Substitutions in an antibody Fv designed against HypA

The target was the bacterial hydrogenase maturation factor HypA: MHEMSITRSIVETVEKEMDRAELTRLDKVRIRVGELTAVEPDVLRFCFETTIKGTRLEGAALDIEEVPLTGRCKDCGNSFRITAFESLCPKCKCTRIERTGGTELDIQSIEAY

The starting antibody Fv was: VH: EVQLVESGGGLIQPGGSLRLSCAASGFTLSDYDMSWVRQAPGKGLEWVSVIAGEIAKVYADSVKGRFTISRDNSKNTLYLQMSSLRAEDTAVYYCARGIDGALDYWGQGTMVTVSS VL: DIQMTQSPFTLSASVGDRVTITCRASQSIGNKFNWYQQKPGKAPKLLIYAASKLESGVPSRFSGSESGTDFTLTISSLQPEDFATYYCQQSYKRRTTFGQGTKVEIK

The two are predicted to dock like this:
């Protein structure tokens, strides 16, 4: 599953960063998940909990920040949330929209000790 | 020349929130472990938090769940977001740069007073 | 957490005296141990890192040593600018801890 593949990548990165920082116990992983990624947060949490069971990461929380799909109009500079797959700036009706958020899939931080 | 400048301290009521900033110059903040250390009036040094490597955050038990360390690499600035403040959080807050845990450069500190 | 027990809390001395401050770790920490000096109204200043190495610009009258879990800061001949509070620190764990401080006062 895509969520399981993402989970394995998260765990590998977290363990690498814990080793680099000489930390031994993980409290929390905080990730950002953009609206466009189509990642199911509940499925990702399940995959994470299953994967860390029996490891040194067991008991750690996965904190998921869902990042909305946003854009900025190149003509008038208006910033807005893109909903219902709109292709127009709601202020000036321009079609020139720069996507500014919603594709995130990254580890923002870990809390460990 | 390495410089660390804290700001954002002040007087706040218990239960309030405050964000401290530490602007770094003369070095790239992300290349070092960065710490907050506090000192209550007339008392000793108490380590508060460190951000280590790219993403690892460690907190003292006394602040865990209430304080959040972060940084903005584009501004070369370290932050401490404090919430649910208590009288015992009253202190001068220093930011400090770390090499193997030794804190080789310190800011001048910013005072946080938590009082009703 | 690793406790750092610093002694004495206060020390009265005269210019020219040999001053010794001790700090004991509650467990083995290797050489992950540092000393700081703090003058009133100022930020702390790193004096010694890795138990015995002088930070750049620190006068040679300062020295550090270790024996097991006991660490010692020595000032061979106290100068007027050395009246300050001194802190030890373990940096063995990311959850670092400081000693309670030793205030060196003029006699």
């Amino acid at each position: 599953m895509h969520e399981m593949s993402i989970t394995r990548s998260i765990v590998e990165t977290v363990e690498k960063e814990m080793d680099r920082a000489e930390l031994t116990r993980l409290d929390k992983v905080r990730i950002r998940v953009g609206e466009l990624t189509a990642v199911e947060p509940d499925v990702l949490r399940f995959c994470f909990e299953t994967t860390i069971k029996g490891t040194r990461l067991e008991g750690a929380a996965l904190d998921i920040e869902e990042v909305p799909l946003t854009g900025r109009c190149k003509d008038c500079g208006n910033s807005f949330r893109i909903t219902a797959f709109e292709s127009l700036c709601p202020k000036c009706k321009c079609t020139r929209i720069e996507r500014t958020g919603g594709t995130e899939l990254d580890i923002q931080s870990i809390e460990a000790y | 020349e390495v410089q660390l400048v804290e700001s954002g301290g002040g007087l706040i009521q218990p239960g309030g929130s405050l964000r401290l900033s530490c602007a770094a110059s003369g070095f790239t903040l992300s290349d070092y472990d960065m710490s907050w250390v506090r000192q209550a009036p007339g008392k000793g040094l108490e380590w508060v938090s460190v951000i280590a490597g790219e993403i690892a955050k460690v907190y003292a038990d006394s602040v865990k769940g209430r304080f959040t360390i972060s940084r903005d690499n584009s501004k070369n600035t370290l932050y401490l977001q404090m919430s649910s403040l208590r009288a015992e959080d009253t202190a001068v807050y220093y930011c400090a740069r770390g090499i193997d845990g030794a804190l080789d450069y310190w800011g001048q500190g910013t005072m946080v007073t938590v009082s009703s | 957490d690793i406790q750092m027990t610093q002694s004495p809390f206060t020390l009265s001395a005269s210019v020219g005296d040999r001053v010794t401050i001790t700090c004991r770790a509650s467990q083995s920490i290797g050489n992950k141990f540092n000393w700081y000096q703090q003058k009133p109204g100022k930020a702390p200043k790193l004096l010694i890192y890795a138990a015995s190495k002088l930070e750049s610009g620190v006068p040679s009258r300062f020295s550090g040593s270790e024996s097991g879990t006991d660490f010692t800061l020595t000032i061979s001949s106290l100068q007027p600018e050395d009246f300050a509070t001194y802190y030890c620190q373990q940096s063995y764990k990311r959850r670092t801890t400081f000693g309670q401080g030793t205030k060196v006062e003029i006699k």

Every structure and every effect on binding described here came from a computational prediction, and none was measured.

The first candidate carried H:Ile55Ser (H: and L: mark the antibody's heavy and light chains, target residues have no prefix, and each chain is numbered sequentially). Computed binding went down relative to the parent, the best design so far. H:Ile55, in the CDR-H2 loop, had rested against Glu17, Ile107, Ser109 and Ile110 and shared a backbone hydrogen bond with Ile110. With serine the complex could not be modelled reliably, perhaps because so small a side chain left this surface uncovered.

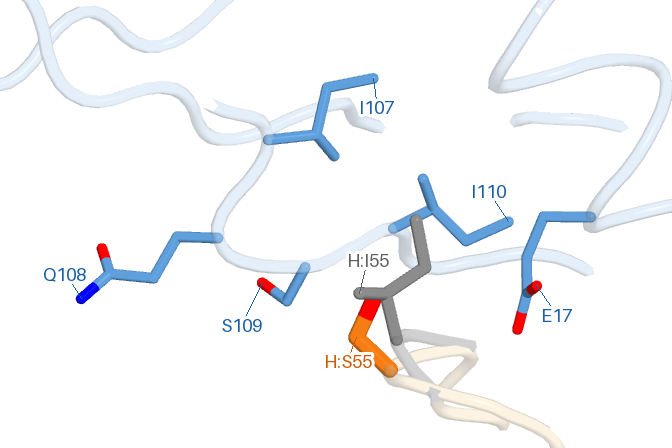
H:Ile55Ser is shown near Glu17 and Ile107 to Ile110, with the old side chain gray, the new one orange and target residues blue. Each close-up shows one of several predicted models, with close polar atoms joined by dashes; the description keeps to bonds found in a majority of the models.

Combining H:Ala52Ser, H:Lys57Thr and H:Val58Leu was predicted to weaken binding greatly. In the parent's CDR-H2, H:Ala52 grazed Ala21, H:Lys57 met Ser109 and paired its backbone with Ile110 and Ala112, and H:Val58 sat against Leu23 and Tyr113. The candidate had no dependable placement, and the loss could not be assigned to one substitution.

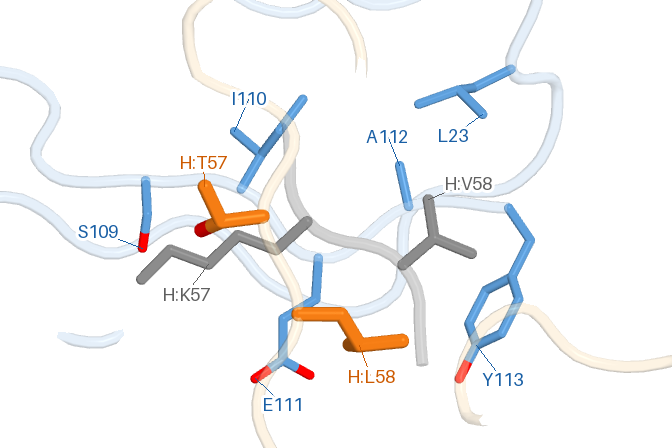
H:Lys57Thr and H:Val58Leu appear with Leu23 and Ser109 to Tyr113.

H:Ile55Pro gave a large predicted loss and an uncertain binding geometry. Proline lacks an amide hydrogen and restricts the backbone, so it may have disrupted the pairing with Ile110 as well as giving up isoleucine's side-chain contacts.

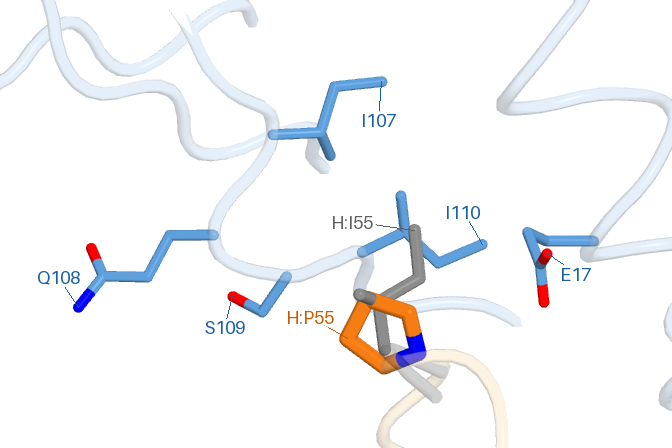
H:Ile55Pro is overlaid on the parent's pose near Glu17, Ile107 and Ile110.

With H:Ile55Val, H:Val58Lys and L:Arg95Thr, computed binding went down sharply. These shortened the side chain beside Ile107, put a charge next to hydrophobic Leu23, and removed a CDR-L3 arginine that had leaned on Tyr113. Any of them could have mattered, and no trustworthy structure emerged to tell them apart.

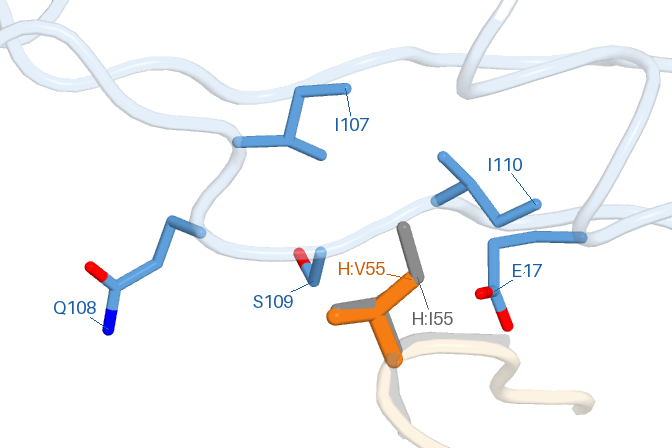
H:Ile55Val is drawn beside Glu17 and Ile107 to Ile110.

H:Ile55Thr was expected to reduce affinity, and its position on the target was unresolved. Threonine branches at the beta carbon as isoleucine does, but is shorter and more polar. Branching alone was apparently insufficient for the surface around Ile107 and Ile110.

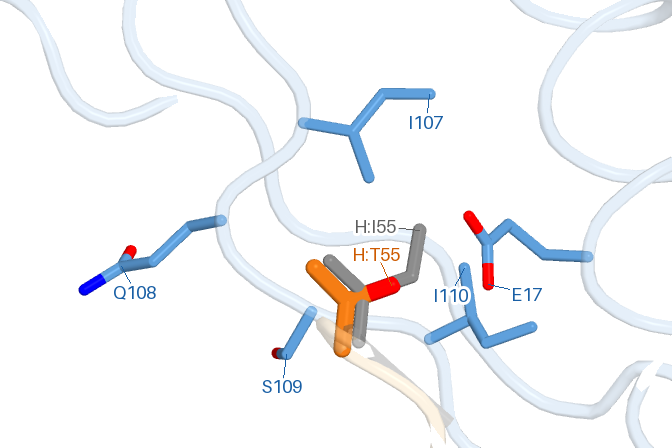
H:Ile55Thr is shown with Glu17, Ile107, Ser109 and Ile110.

The candidate with H:Ala52Ser, H:Val58Glu and L:Arg95Tyr showed a large predicted loss. The parent's residues had met Ala21, Leu23 and Tyr113, but the new contacts could not be established. Burying a carboxylate beside Leu23 would plausibly be costly, although the glutamate was not tested alone.

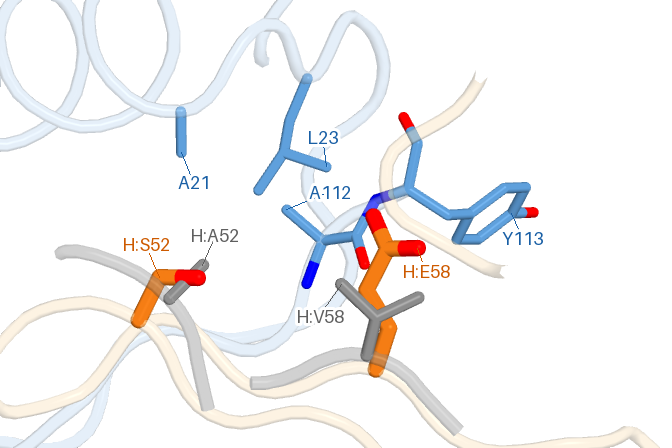
H:Val58Glu and H:Ala52Ser are overlaid on the parent's pose near Ala21, Leu23 and Tyr113.

H:Lys57Val was predicted to strengthen binding greatly, and this candidate became the parent. Valine kept the Ser109 contact and the backbone hydrogen bonds to Ile110 and Ala112, and added contact with Glu111. The framework residue H:Lys64, already paired with Asp27, gained a salt bridge to Glu111 and contact with Tyr113, though it also approached the like-charged Arg25. H:Ile55 lost touch with Ser109. Valine favors an extended backbone, which may have suited a segment running alongside a target strand.

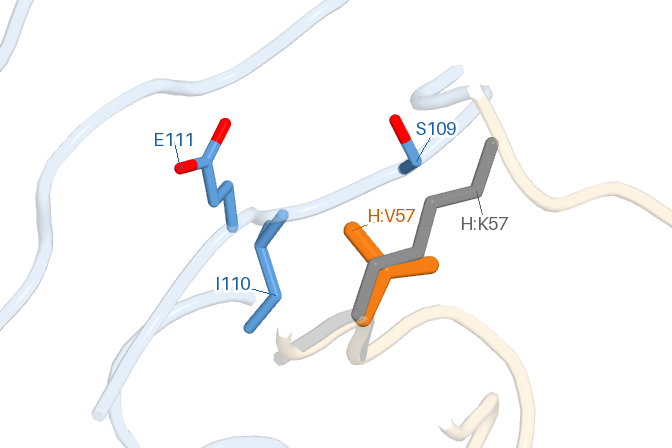
H:Lys57Val appears beside Ser109, Ile110 and Glu111.

When H:Ala52Leu and H:Glu54Pro were added, computed binding went up, and both were carried forward. Where alanine had only brushed Ala21, leucine settled against Ala21 and Leu23, and its backbone hydrogen-bonded to Arg20. Proline replaced a negative charge close to Glu17 with a neutral ring touching that helix residue. Elsewhere H:Ile55 regained Ser109, H:Lys64 lost its bridge to Glu111, and L:Arg94 no longer rested on Ala21. Fuller packing and reduced repulsion were both plausible causes, but their shares could not be separated.

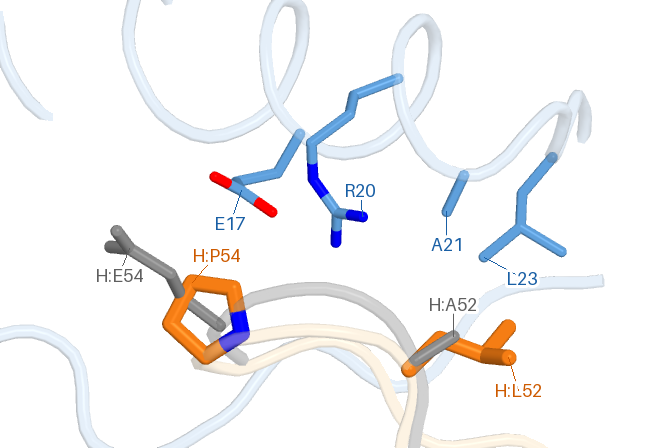
H:Ala52Leu and H:Glu54Pro are shown with Glu17, Arg20, Ala21 and Leu23.

H:Val57Gln together with L:Arg94Ile was expected to reduce affinity severely. The valine had lain along Ser109 and Glu111, while the CDR-L3 arginine had touched Leu23 and hydrogen-bonded to the backbone of Ala21. An isoleucine side chain cannot make that bond, but the modelled complex was too uncertain to confirm a cause.

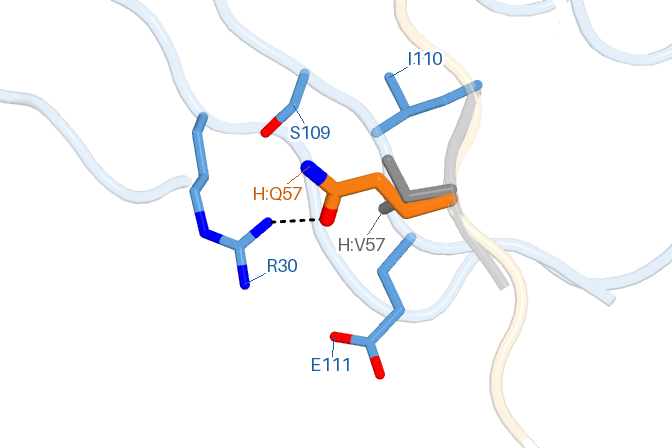
H:Val57Gln is drawn with Arg30 and Ser109 to Glu111.

H:Ile55His, L:Glu55Gln and L:Thr96Ser produced a predicted gain, and all three entered the parent. Histidine retained contact with Glu17, Ile107, Ser109 and Ile110, including the backbone pairing, and added hydrogen bonds to Glu17 and the backbone of Ile107. The backbones of H:His55 and H:Ala56 also bonded to Glu17. In exchange, H:Ala56 left Ile110, H:Leu52 lost Arg20 and Leu23, and L:Arg95 came near the like-charged Arg25. Histidine offers both a packing surface and polar nitrogens, which seemed to suit this mixed patch. Neither substituted light-chain position contacted the target steadily, making histidine the likeliest contributor, although this comparison did not isolate it.

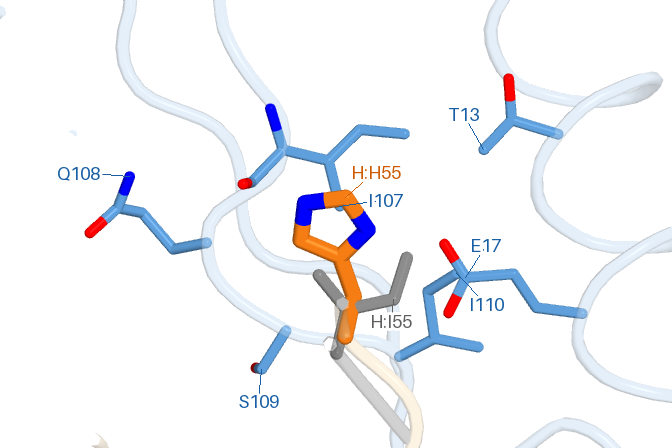
H:Ile55His appears among Thr13, Glu17 and Ile107 to Ile110.

The reversion H:Val57Lys was predicted to weaken binding. Lysine preserved the backbone pairing but touched Ser109 instead of Glu111, and H:Ala56 lost its hydrogen bond to Glu17. Valine was thus favored over lysine in two backgrounds, suggesting that the side chain mattered even with the pairing intact.

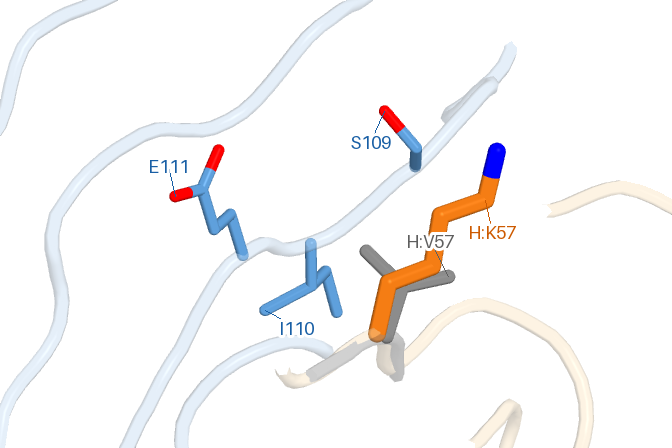
H:Val57Lys is shown next to Ser109, Ile110 and Glu111.

With H:Leu52Val and H:Val57Ala, computed binding went down. H:Val52 still reached Ala21, whereas H:Ala57 kept only its backbone bonds and lost Glu111. H:Lys64 also left Tyr113. The thinner packing may have outweighed any benefit from H:Lys64 and L:Arg95 no longer lying close to Arg25.

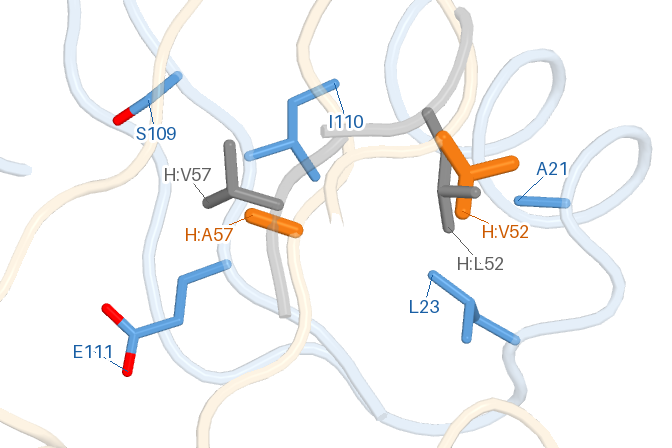
H:Val57Ala and H:Leu52Val are drawn with Ala21, Leu23 and Ser109 to Glu111.

H:Pro54Val, H:Val57Ser and H:Val58Ile together brought a large predicted loss. They altered the residues facing Glu17, Glu111, Leu23 and Tyr113 all at once. No reliable arrangement was found, so the contacts could not explain which change did the damage.

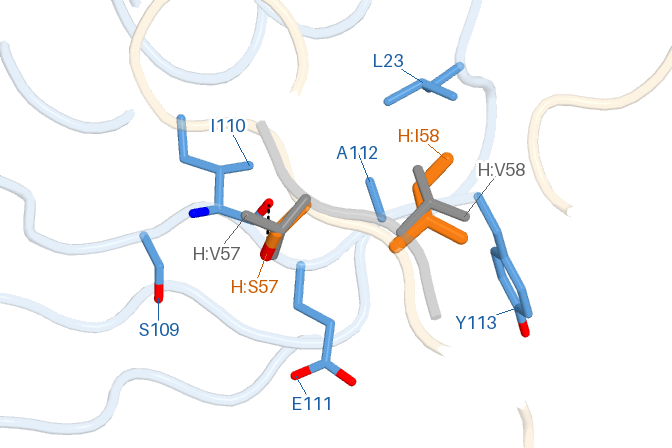
H:Val57Ser and H:Val58Ile appear with Leu23 and Ser109 to Tyr113.

A candidate bearing H:His55Lys, L:Arg94Gln and L:Arg95Leu was expected to reduce affinity. Lysine still touched and hydrogen-bonded to Ile107 and Ile110, but neither it nor H:Ala56 engaged Glu17. L:Gln94 kept Leu23 without the bond to Ala21, and L:Leu95 lost Tyr113. New contacts of H:Leu52 with Leu23 and H:Val57 with Ser109 apparently did not offset these losses.

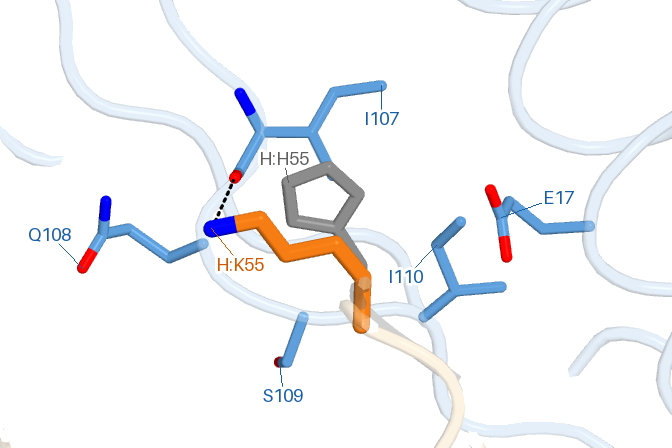
H:His55Lys is shown near Glu17 and Ile107 to Ile110.

H:His55Gly alone was predicted to weaken binding drastically, leaving no credible bound structure. Glycine removed the ring that had linked Glu17 in the helix to Ile107 in the strand, and probably loosened the loop too. As with serine earlier, a small residue seemed a poor match here.

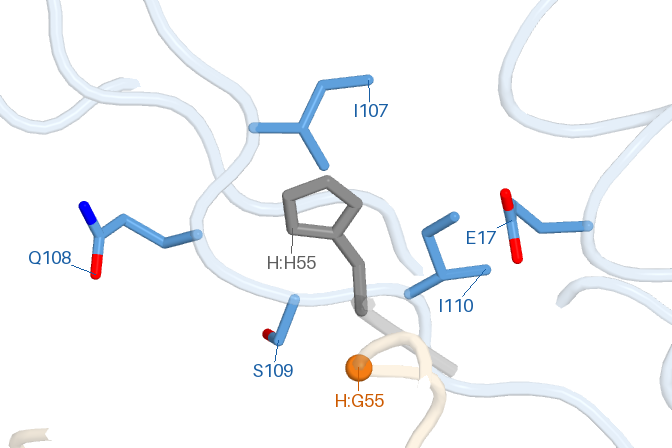
H:His55Gly is drawn beside Glu17, Ile107, Ser109 and Ile110.

L:Arg94His left computed binding about the same, so the parent was retained. Histidine maintained the hydrogen bond to the backbone of Ala21 but lost Leu23, while H:Val57 picked up Ser109. This suggested that donating the hydrogen bond mattered more than arginine's length or charge.

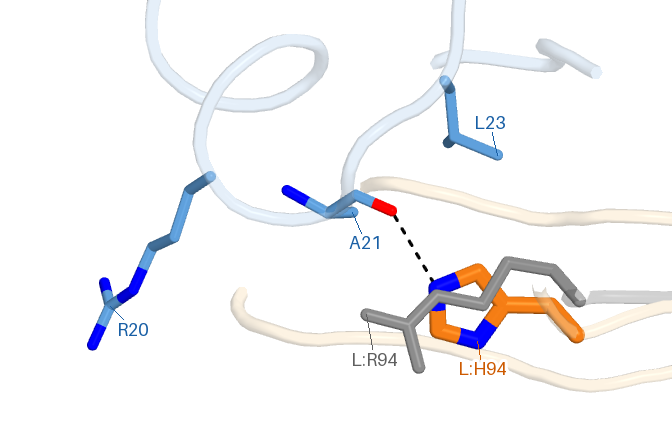
L:Arg94His appears with Arg20, Ala21 and Leu23.

Pairing H:Val57Thr with H:Tyr59Arg led to a predicted loss. Threonine kept the backbone pairing and added a hydrogen bond to the backbone of Ile110, but gave up Glu111. Arginine replaced tyrosine's packing against Glu111 with a salt bridge. H:Lys64 lost Tyr113, and both it and L:Arg95 were no longer near Arg25. New polar bonds must repay the cost of shedding water, and these may not have made up for the lost packing.

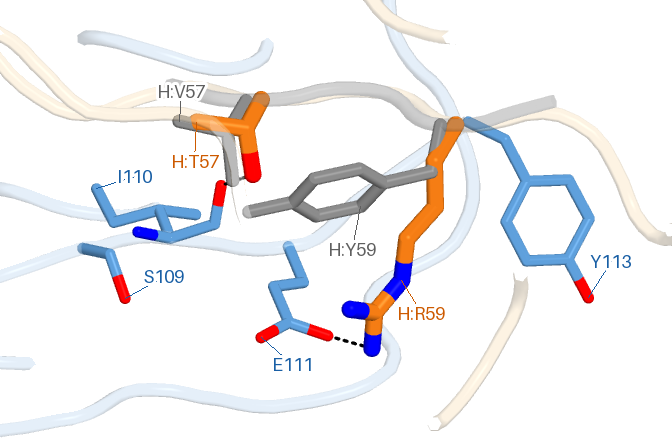
H:Val57Thr and H:Tyr59Arg are shown with Ser109, Ile110, Glu111 and Tyr113.

With H:Gly53Asp, H:His55Gly and H:Tyr59Leu, computed binding went down steeply, and the complex was poorly defined. H:Gly53 had made only glancing contact with Arg20, and H:Tyr59 had lain against Glu111. Since H:His55Gly caused a large predicted loss by itself, little could be learned about the other two.

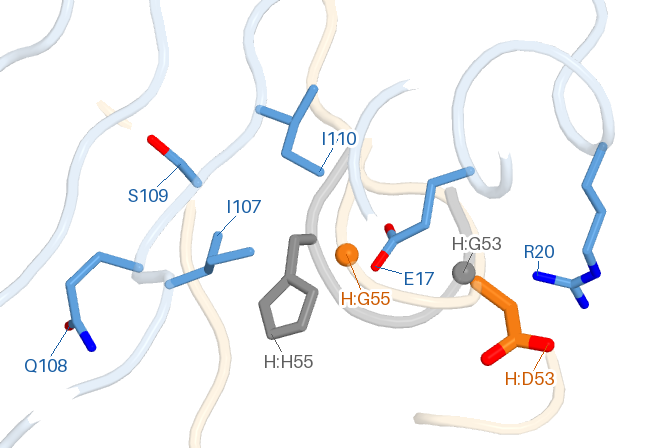
H:His55Gly and H:Gly53Asp are overlaid on the parent's pose near Glu17, Arg20 and Ile107 to Ile110.

The best design overall carried H:Ala52Leu, H:Glu54Pro, H:Ile55His, H:Lys57Val, L:Glu55Gln and L:Thr96Ser, which together were expected to enhance affinity greatly over the start. Its interface was predicted with confidence, and its sequence was: VH: EVQLVESGGGLIQPGGSLRLSCAASGFTLSDYDMSWVRQAPGKGLEWVSVILGPHAVVYADSVKGRFTISRDNSKNTLYLQMSSLRAEDTAVYYCARGIDGALDYWGQGTMVTVSS VL: DIQMTQSPFTLSASVGDRVTITCRASQSIGNKFNWYQQKPGKAPKLLIYAASKLQSGVPSRFSGSESGTDFTLTISSLQPEDFATYYCQQSYKRRSTFGQGTKVEIK

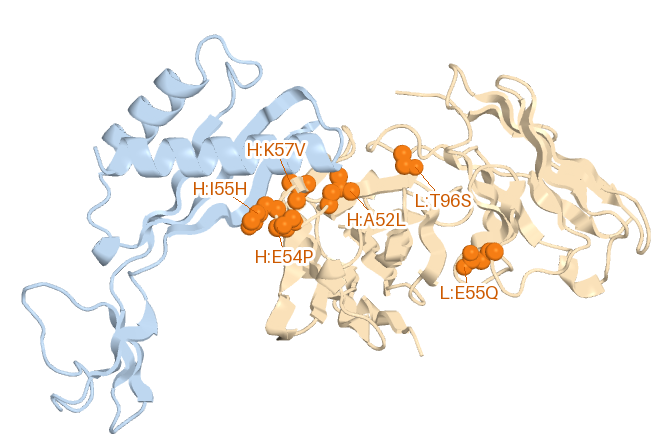
The whole final complex is shown with the target pale blue, the binder pale orange and side chains that differ from the start as orange spheres.

Against this target, the predictions favored a CDR-H2 whose backbone paired with Ile110 and Ala112 through H:55 and H:57. At H:55 they favored a substantial side chain, with histidine both packing and hydrogen-bonding between Glu17 and Ile107 in the best design. Glycine, serine, threonine and proline were the residues to avoid there. At H:57 they preferred valine to lysine, and every combination that put another residue there also lost ground.

Around that core, the predictions favored H:Leu52 and H:Pro54 as a pair, giving hydrophobic contact with Ala21 and no negative charge beside Glu17. A hydrogen-bond donor for the backbone of Ala21, arginine or histidine, suited L:94. H:Val58, H:Tyr59 and L:Arg95 covered Leu23, Glu111 and Tyr113, supported by the salt bridge from H:Lys64 to Asp27. Keeping those three, and avoiding charge at H:58, appeared safest, though they were only ever changed alongside other residues.